Side-chain swaps in a minibinder against an archaeal ASCH domain protein

The target was an ASCH domain-containing protein from a Thermoprotei archaeon.

Target sequence: MRRRVRRVYIGRHLMVKGEYVDAILKGEKRATIRLGIVIPKFREIILHGGGKVIGKAVIEEVKHKRVKDLTDNDAIADGFSSRHELMRELIRCYPGIRKSDYVTIIRFKLVEKATEGREDTMYMGFSPVDIARIAMRYSLPIGEGERQILELVSRTGSIRRAAQELGGLEKRRMIRRVLRKVVKLLAERGIIRAPLEGRNEEASGPLMNR

Starting binder: MDYVGLEFTEENFDKIYDEFNAISVISEMDEEGDIIFIYHLKNGDELYIVVNQKGYIIEQQLIKA

A model of the two together, with the target as the first chain:
């Protein structure tokens, strides 16, 4: 009966297939189900799909159970009409999946949509920390010094603290310049969408299978 | 059995699940980086397993419904 169970950690980014993006935005899909024991390291995460940012989400619950113990309620949370439909999708995504295998149900709530208008437009509706973290996920044409600044903002959690580590608050101007450059690069590549320009639909980039 | 002091391997996750007749497990990472696993048992009880950052079980507690 027992099998070796693989344990996997996930960080600040959760990838979904592009075909699920619309269901997430509509609130119809409020969980994702992964093969194995998957452990999110952070309560706040950035959701990605179809090569772009969907938004920021909060993880509400991480549940592990065997495939045989999946319910209709689990399927509905994942955006399916029944356990039967969920099982068809799991078999499609994981062809060797067995009833005794563990899956992880990650329930989340989308708290900020990347496509909604925002009064704060300096970073297109994202915090400076979020911009830095998104940028490190994608291969942008930036220098090593600029990348180090993004990593510093991400680690310290603020422009002010990052500047202090660089030698003083006067460094905030340089940090803001890097962030504005990165925002433009992310927007040019369609990774983020300005709230006032959310009309482009073509996208490519990282995609995580289910 | 008492698993405190053992490494929380994938094998031990499964052994605990079977031994206590669990039907699901909720996991949560606290601010210190410890992971709390709450096994929901068939009889309604909950088994708490706390795992430190090094991967060792440091707490095991059965809580009756």
């Amino acid at each position: 009966m027992r099998r070796r169970v693989r344990r996997v950690y996930i960080g600040r980014h959760l990838m979904v297939k592009g075909e699920y993006v619309d269901a997430i935005l509509k609130g119809e899909k409020r969980a994702t189900i992964r093969l194995g024991i998957v452990i999110p390291k952070f309560r706040e995460i950035i959701l990605h799909g179809g090569g772009k940012v969907i938004g920021k989400a909060v993880i509400e619950e991480v549940k592990h159970k065997r495939v045989k113990d999946l319910t209709d309620n689990d399927a509905i949370a994942d955006g399916f009409s029944s356990r039967h439909e969920l099982m068809r999708e799991l078999i499609r995504c994981y062809p060797g999946i067995r009833k005794s295998d563990y899956v992880t149900i990650i329930r989340f709530k989308l708290v900020e949509k990347a496509t909604e208008g925002r009064e704060d437009t300096m970073y297109m509706g994202f915090s400076p920390v979020d911009i830095a973290r998104i940028a490190m996920r994608y291969s942008l044409p930036i220098g090593e010094g600029e990348r180090q600044i993004l990593e510093l903002v991400s680690r310290t959690g603020s422009i002010r603290r990052a500047a202090q580590e660089l030698g003083g608050l006067e460094k905030r101007r340089m940090i803001r310049r890097v962030l504005r450059k990165v925002v433009k690069l992310l927007a040019e590549r369609g990774i983020i969408r300005a709230p006032l320009e959310g009309r482009n639909e073509e996208a490519s980039g990282p995609l995580m299978n289910r | 059995m008492d698993y405190v002091g053992l490494e929380f391997t994938e094998e031990n996750f499964d052994k605990i699940y079977d031994e206590f007749n669990a039907i699901s497990v909720i996991s949560e990472m606290d601010e210190e980086g410890d992971i709390i696993f709450i096994y929901h048992l068939k009889n309604g009880d909950e088994l708490y397993i706390v795992v430190n950052q090094k991967g060792y079980i440091i707490e095991q507690q059965l809580i009756k419904a």

All structures and binding outcomes here were predicted by computation, and none has been measured.

Round 1 was Asp14Gln, in the binder's first helix. Asp14 formed salt bridges with the target's Arg2 and Arg66 and a hydrogen bond to its Tyr102. The variant was predicted to associate far less readily than the template, meaning the best design so far, and could not be placed reliably. Glutamine is longer and neutral, so it probably could not stand in for a carboxylate between arginines.

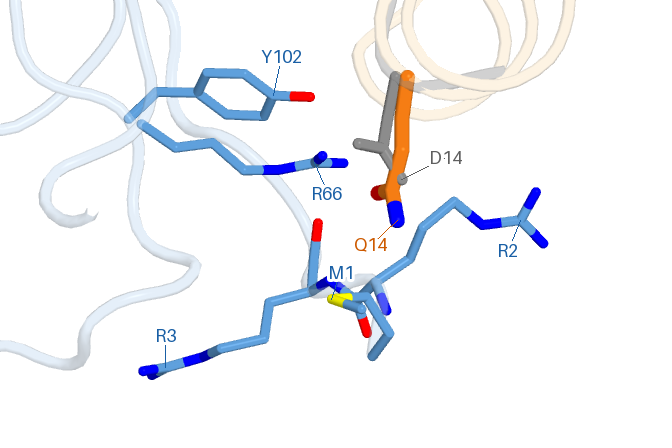
Asp14Gln near target Arg2, Arg66 and Tyr102, with the old side chain gray, the new one orange and target residues blue. The close-ups each come from a single predicted structure, whose polar contacts are dashed; only those that persist from model to model count as bonds in the text.

Round 2 tried Ser27Phe in the binder's first strand. Ser27 paired backbone to backbone with target Val62 and hydrogen-bonded to His64. With this swap, predicted binding went down sharply, and no dependable complex emerged. Phenylalanine has no hydroxyl, and its ring may have crowded the paired strands.

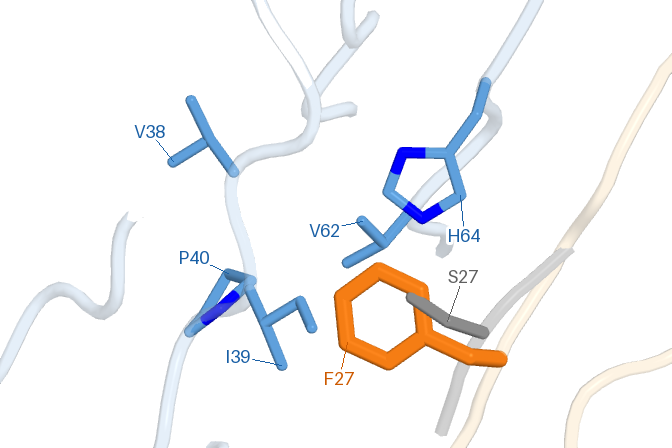
Ser27Phe near target Ile39, Val62 and His64.

Round 3 combined Glu10Tyr/Val25Leu. Glu10, in the first helix, lay against target Val5, Arg6 and Arg7 and hydrogen-bonded to the Arg7 backbone. Val25, in the first strand, touched target His64 and paired with its backbone. The swaps made modelled binding weaker and left the binding mode uncertain. Losing an acid beside arginines could have been responsible, as could losing a strand-favoring valine.

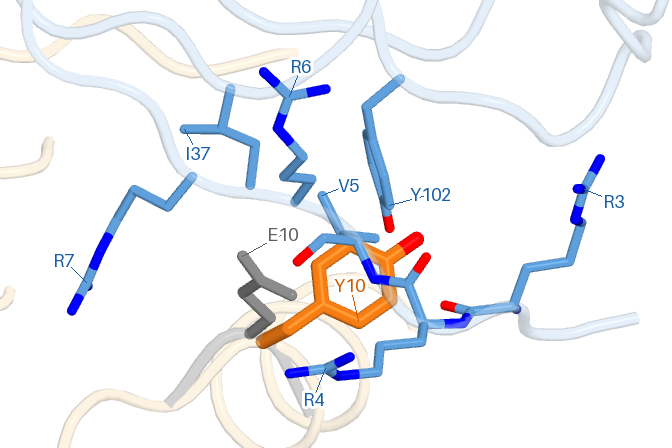
Glu10Tyr near target Val5, Arg6 and Arg7.

Round 4 returned to Glu10 with Glu10Asp/Phe37Tyr. Phe37, in the binder's second strand, rested on target Ile39. This sequence was predicted to bind more tightly and became the template. Asp10 kept the hydrogen bond to the Arg7 backbone and added a salt bridge with that arginine. Tyr37 still met Ile39, and binder Asp14 now reached target Val5. The shorter acid may have positioned its charge better, although neither swap was tested alone.

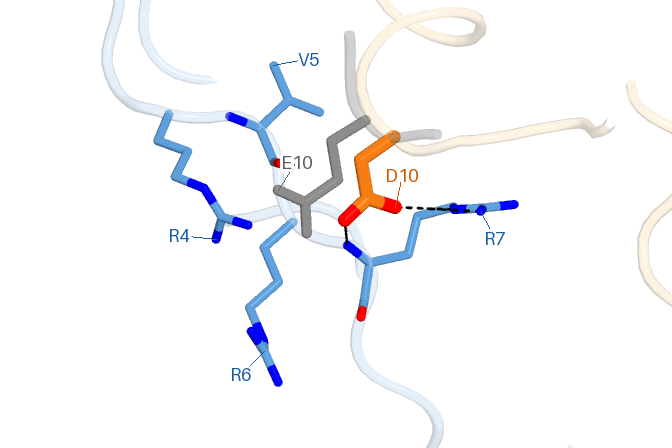
Glu10Asp beside target Val5, Arg6 and Arg7.

Round 5 was Ile23Thr/Glu59Lys. Ile23, in the first strand, only grazed target Lys65 and Asp69, while Glu59, in the fourth, had no consistent partner. The pair seemed to help computed binding, and both were carried forward. Thr23 remained peripheral, and Lys59 touched target Leu169. Elsewhere, binder Phe8 settled against target Arg7 and Tyr37 gained a hydrogen bond to it. Those indirect changes may have mattered, but cannot be assigned to either swap.

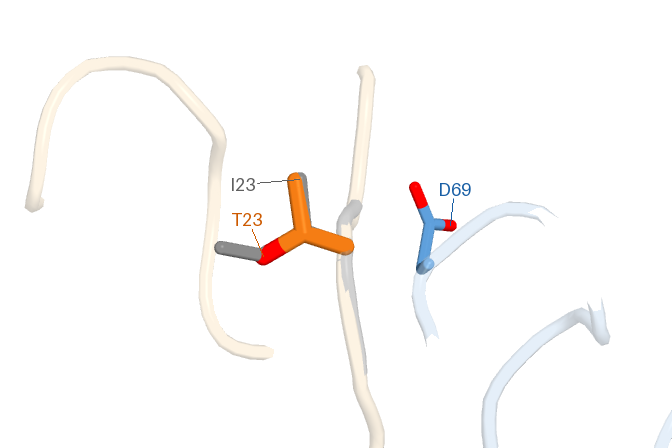
Ile23Thr near target Asp69.

Round 6 tested Tyr37Arg, replacing the ring that lay on target Ile39 and hydrogen-bonded to Arg7. Compared with the template, it produced much looser predicted binding, with no trustworthy placement. Phenylalanine and tyrosine had both covered Ile39, whereas arginine likely did so poorly while bringing a positive charge close to Arg7.

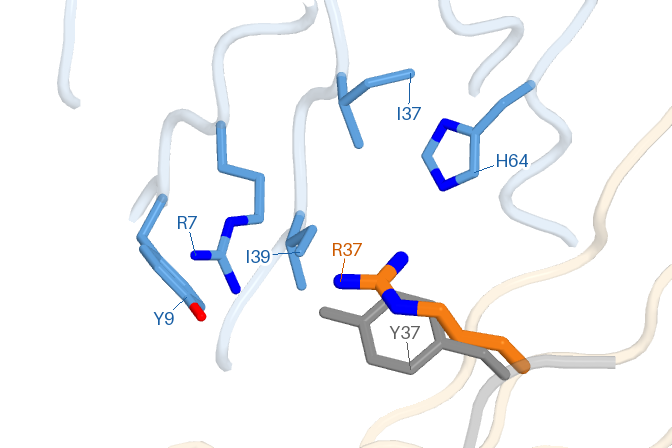
Tyr37Arg near target Arg7, Tyr9 and Ile39.

Round 7 put together Asp14Glu/Ser27Phe. Asp14 bridged target Arg2 and Arg66 and contacted Val5 and Tyr102, while Ser27 engaged Val62 and His64. The variant was expected to associate far less readily than the template, and its position was unresolved. Ser27Phe had already been very damaging alone, so this said little about glutamate at 14.

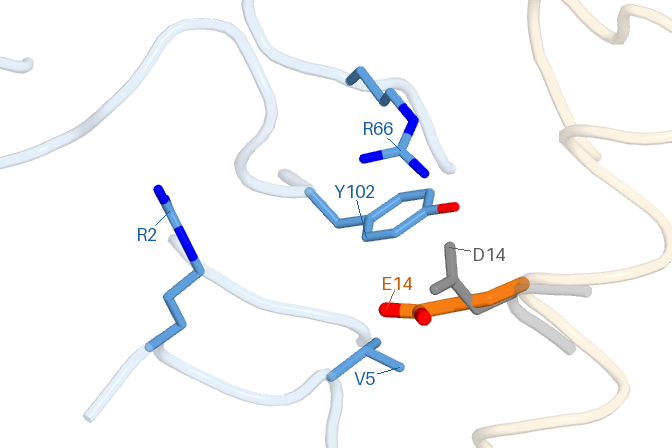
Asp14Glu near target Arg2, Val5, Arg66 and Tyr102.

Round 8 made Glu32Asp in a binder loop, where Glu32 formed salt bridges with target Arg160 and Arg161. Predicted binding stayed about where it was, and the template was unchanged. Asp32 held on to Arg160 but not Arg161, which suggests that the latter bridge contributed little.

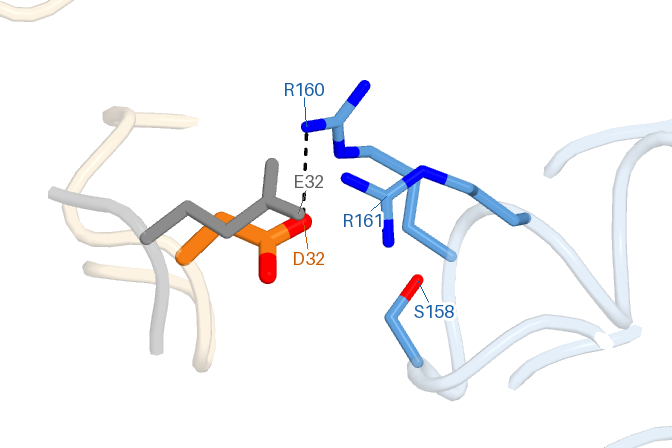
Glu32Asp near target Arg160 and Arg161.

Round 9 was Ser27Tyr, again at the serine that paired with target Val62 and hydrogen-bonded to His64. It made modelled binding much weaker and gave no credible complex. Tyrosine has a hydroxyl, but at the far end of a large ring, so bulk was the likely problem it shared with phenylalanine.

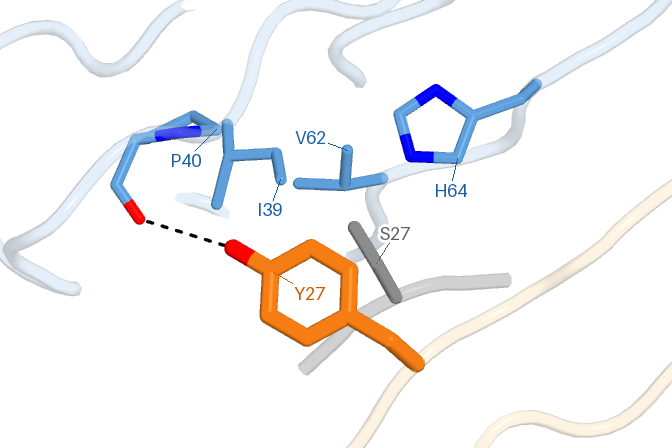
Ser27Tyr near target Ile39, Val62 and His64.

Round 10 introduced Ile26Tyr in the first strand, where Ile26 leaned on target Glu61 and Lys63. This sequence was predicted to bind far more loosely. Tyr26 touched the same residues, but binder Phe8 no longer lay against target Arg7, and Asp10 lost its hydrogen bond to that residue's backbone. The ring may have shifted the whole binder, since the local contacts did not explain the drop.

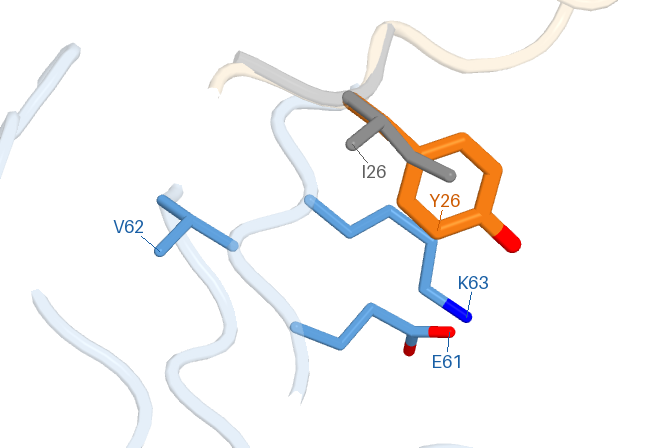
Ile26Tyr beside target Glu61, Val62 and Lys63.

Round 11 tried Val25Asp at the valine that sat against target His64 and paired with its backbone. The swap appeared to hurt computed binding badly, leaving no reliable arrangement. Aspartate is a poor strand former and is costly to bury, so it probably undermined the pairing.

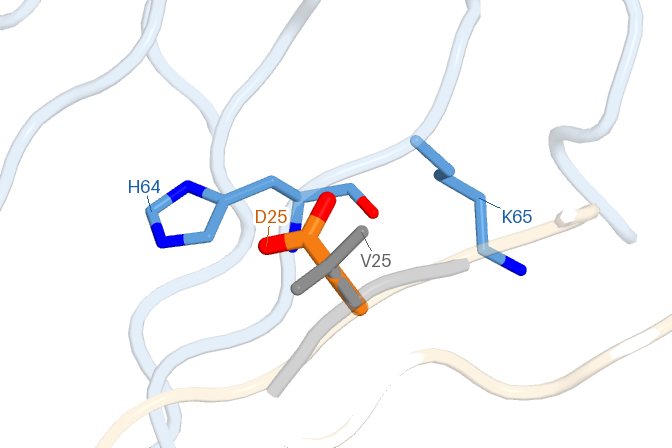
Val25Asp near target His64 and Lys65.

Round 12 was Asp34Asn in the second strand, where Asp34 formed a salt bridge with target Arg160. It produced tighter predicted binding and became the template. Asn34 had no persistent target partner, and binder Met29 lost touch with target Lys41. These losses do not account for the gain, though they suggest the Arg160 bridge was dispensable.

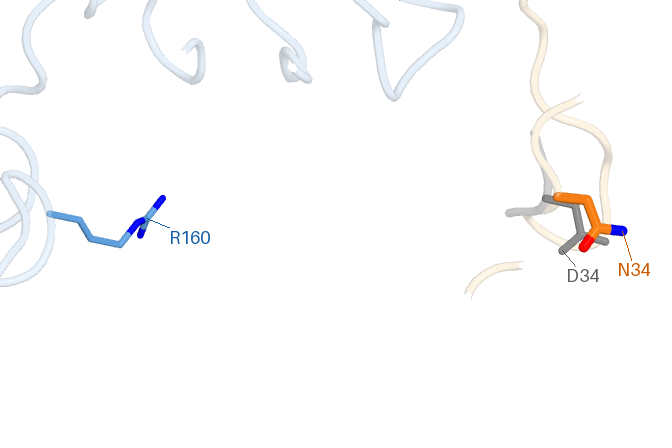
Asp34Asn near target Arg160.

Round 13 combined Tyr17Ile/Ser24Trp. Tyr17, in the first helix, lay against target Arg66 and Tyr102 and hydrogen-bonded to Asp69 and the Arg66 backbone. Ser24, in the first strand, touched target Lys63 and Lys65. The variant was modelled as associating far less readily than the template, with no convincing placement. Isoleucine cannot make tyrosine's side-chain hydrogen bonds, and tryptophan may have crowded the lysines, so either could have been responsible.

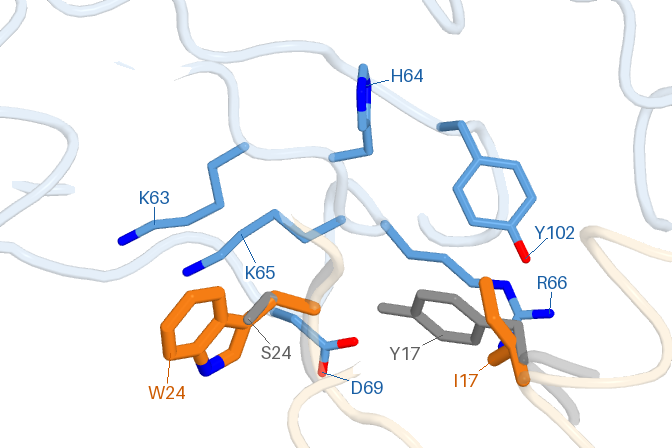
Tyr17Ile/Ser24Trp near target Lys63, Lys65, Arg66, Asp69 and Tyr102.

Round 14 tested Ser27Val, with the serine still paired to target Val62 and hydrogen-bonded to His64. Predicted binding went down steeply, and the binder could not be positioned with any certainty. Valine is small and suits strands, so the result pointed to a need for a hydroxyl near the backbone as well as limited bulk.

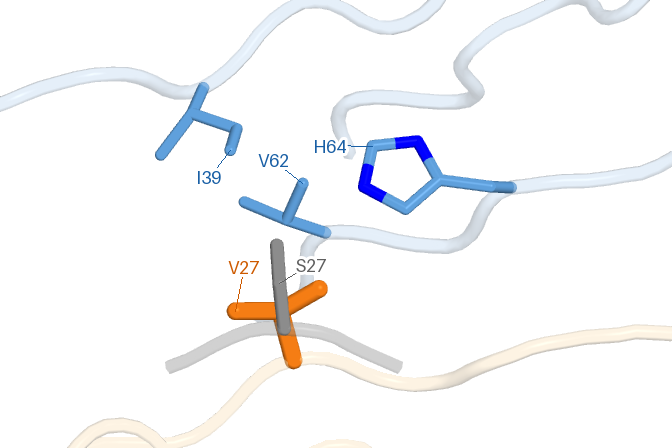
Ser27Val near target Ile39, Val62 and His64.

Round 15 was Phe8Tyr/Val25His. Phe8, in a loop, rested on target Arg7 and hydrogen-bonded to it through its own backbone, while Val25 paired with target His64. Together the swaps made computed binding much weaker, and no dependable complex formed. Every variant lacking Val25 had fared worse, which cast suspicion on the histidine without clearing Tyr8.

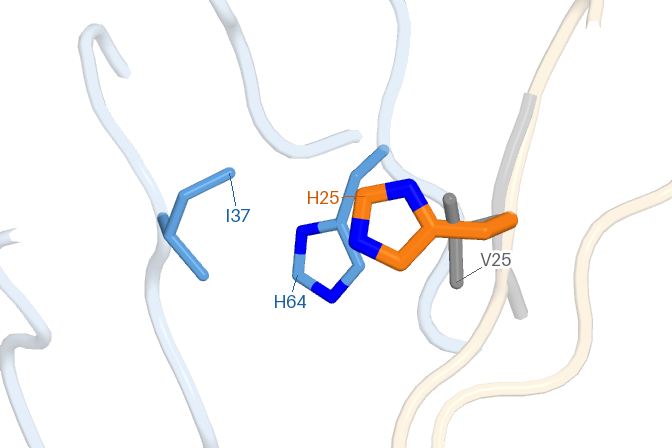
Val25His near target Ile37 and His64.

Round 16 made Ser27Thr at the same serine facing target Val62 and His64. This sequence was predicted to bind more tightly and became the template. Thr27 preserved the backbone pairing and the hydrogen bond, and also nestled against His64. Threonine has nearly valine's shape while keeping serine's hydroxyl, so that group was probably the key difference from valine, with the methyl adding a snugger fit.

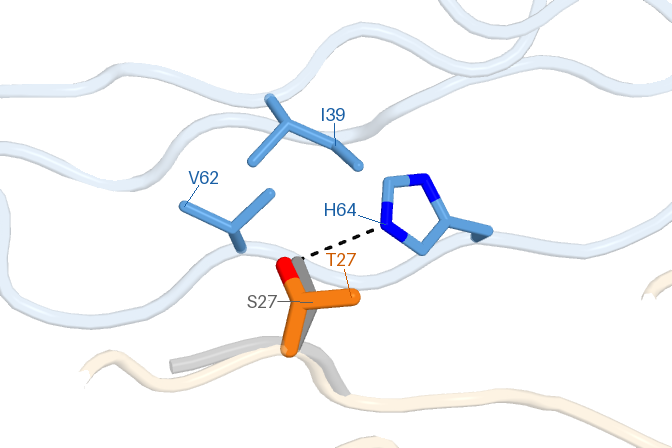
Ser27Thr beside target Ile39, Val62 and His64.

Round 17 paired Asp10Leu/Thr23Ser. Asp10 touched target Val5 and Arg6 and held Arg7 through a salt bridge and a hydrogen bond to its backbone. Thr23 only brushed target Lys65 and Asp69. The pair seemed to hurt predicted binding severely. Leu10 lay against Val5, Arg6 and Arg7 but made no polar bonds, and Ser23 stayed marginal. Binder Phe8 no longer rested on Arg7, and Asp14 lost its hold on Arg2 and Val5. Removing the acid was the likelier cause, though it was not isolated.

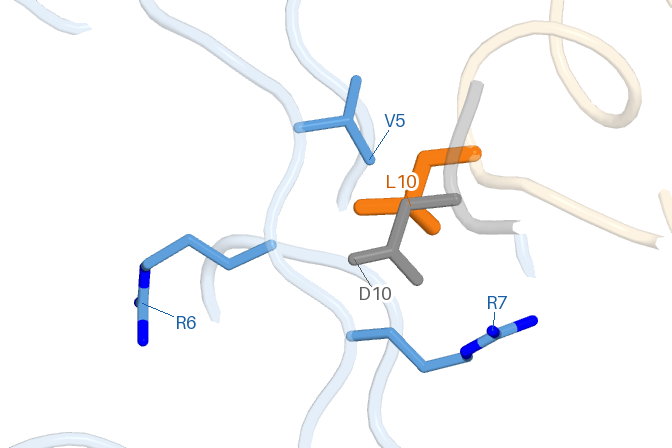
Asp10Leu beside target Val5, Arg6 and Arg7.

The best design was the round 16 template, carrying Glu10Asp/Ile23Thr/Ser27Thr/Asp34Asn/Phe37Tyr/Glu59Lys. It was predicted to bind far better than the starting binder, with a confidently modelled interface.

Final binder: MDYVGLEFTDENFDKIYDEFNATSVITEMDEEGNIIYIYHLKNGDELYIVVNQKGYIIKQQLIKA

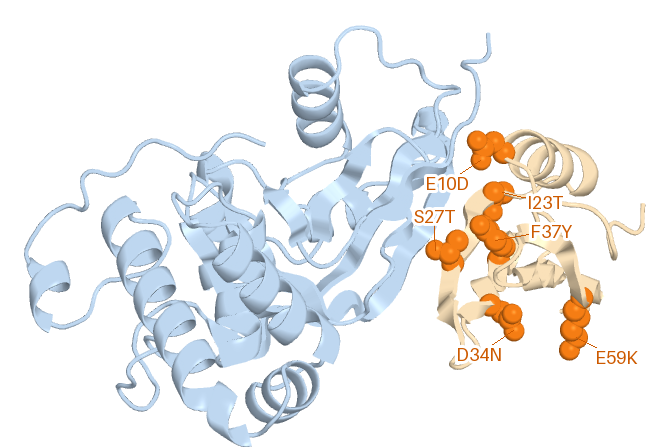
The whole final complex, with the target pale blue, the binder pale orange and side chains that differ from the start as orange spheres.

Taken together, the predictions favored an acidic helix face against the target's Arg2, Arg7 and Arg66, supplied by binder Asp10, Asp14 and Asp18. Aromatic binder residues surrounded it: Phe8 on Arg7, Phe13 on Ile37 and Tyr102, Tyr17 on Arg66 and Tyr102, and Tyr37 on Ile39 with a hydrogen bond to Arg7. Of these, only position 37 was changed alone.

They also favored a binder strand paired with target Val62 and His64, built from compact, beta-branched Val25, Ile26 and Thr27. Position 27 needed a small side chain with a hydroxyl, and threonine was preferred to serine. Salt bridges to target Arg160 and Arg161 looked optional. The things to avoid were neutral replacements for the acids at 10 and 14, arginine at 37, aspartate at 25, rings at 26 or 27, and losing the hydroxyl at 27.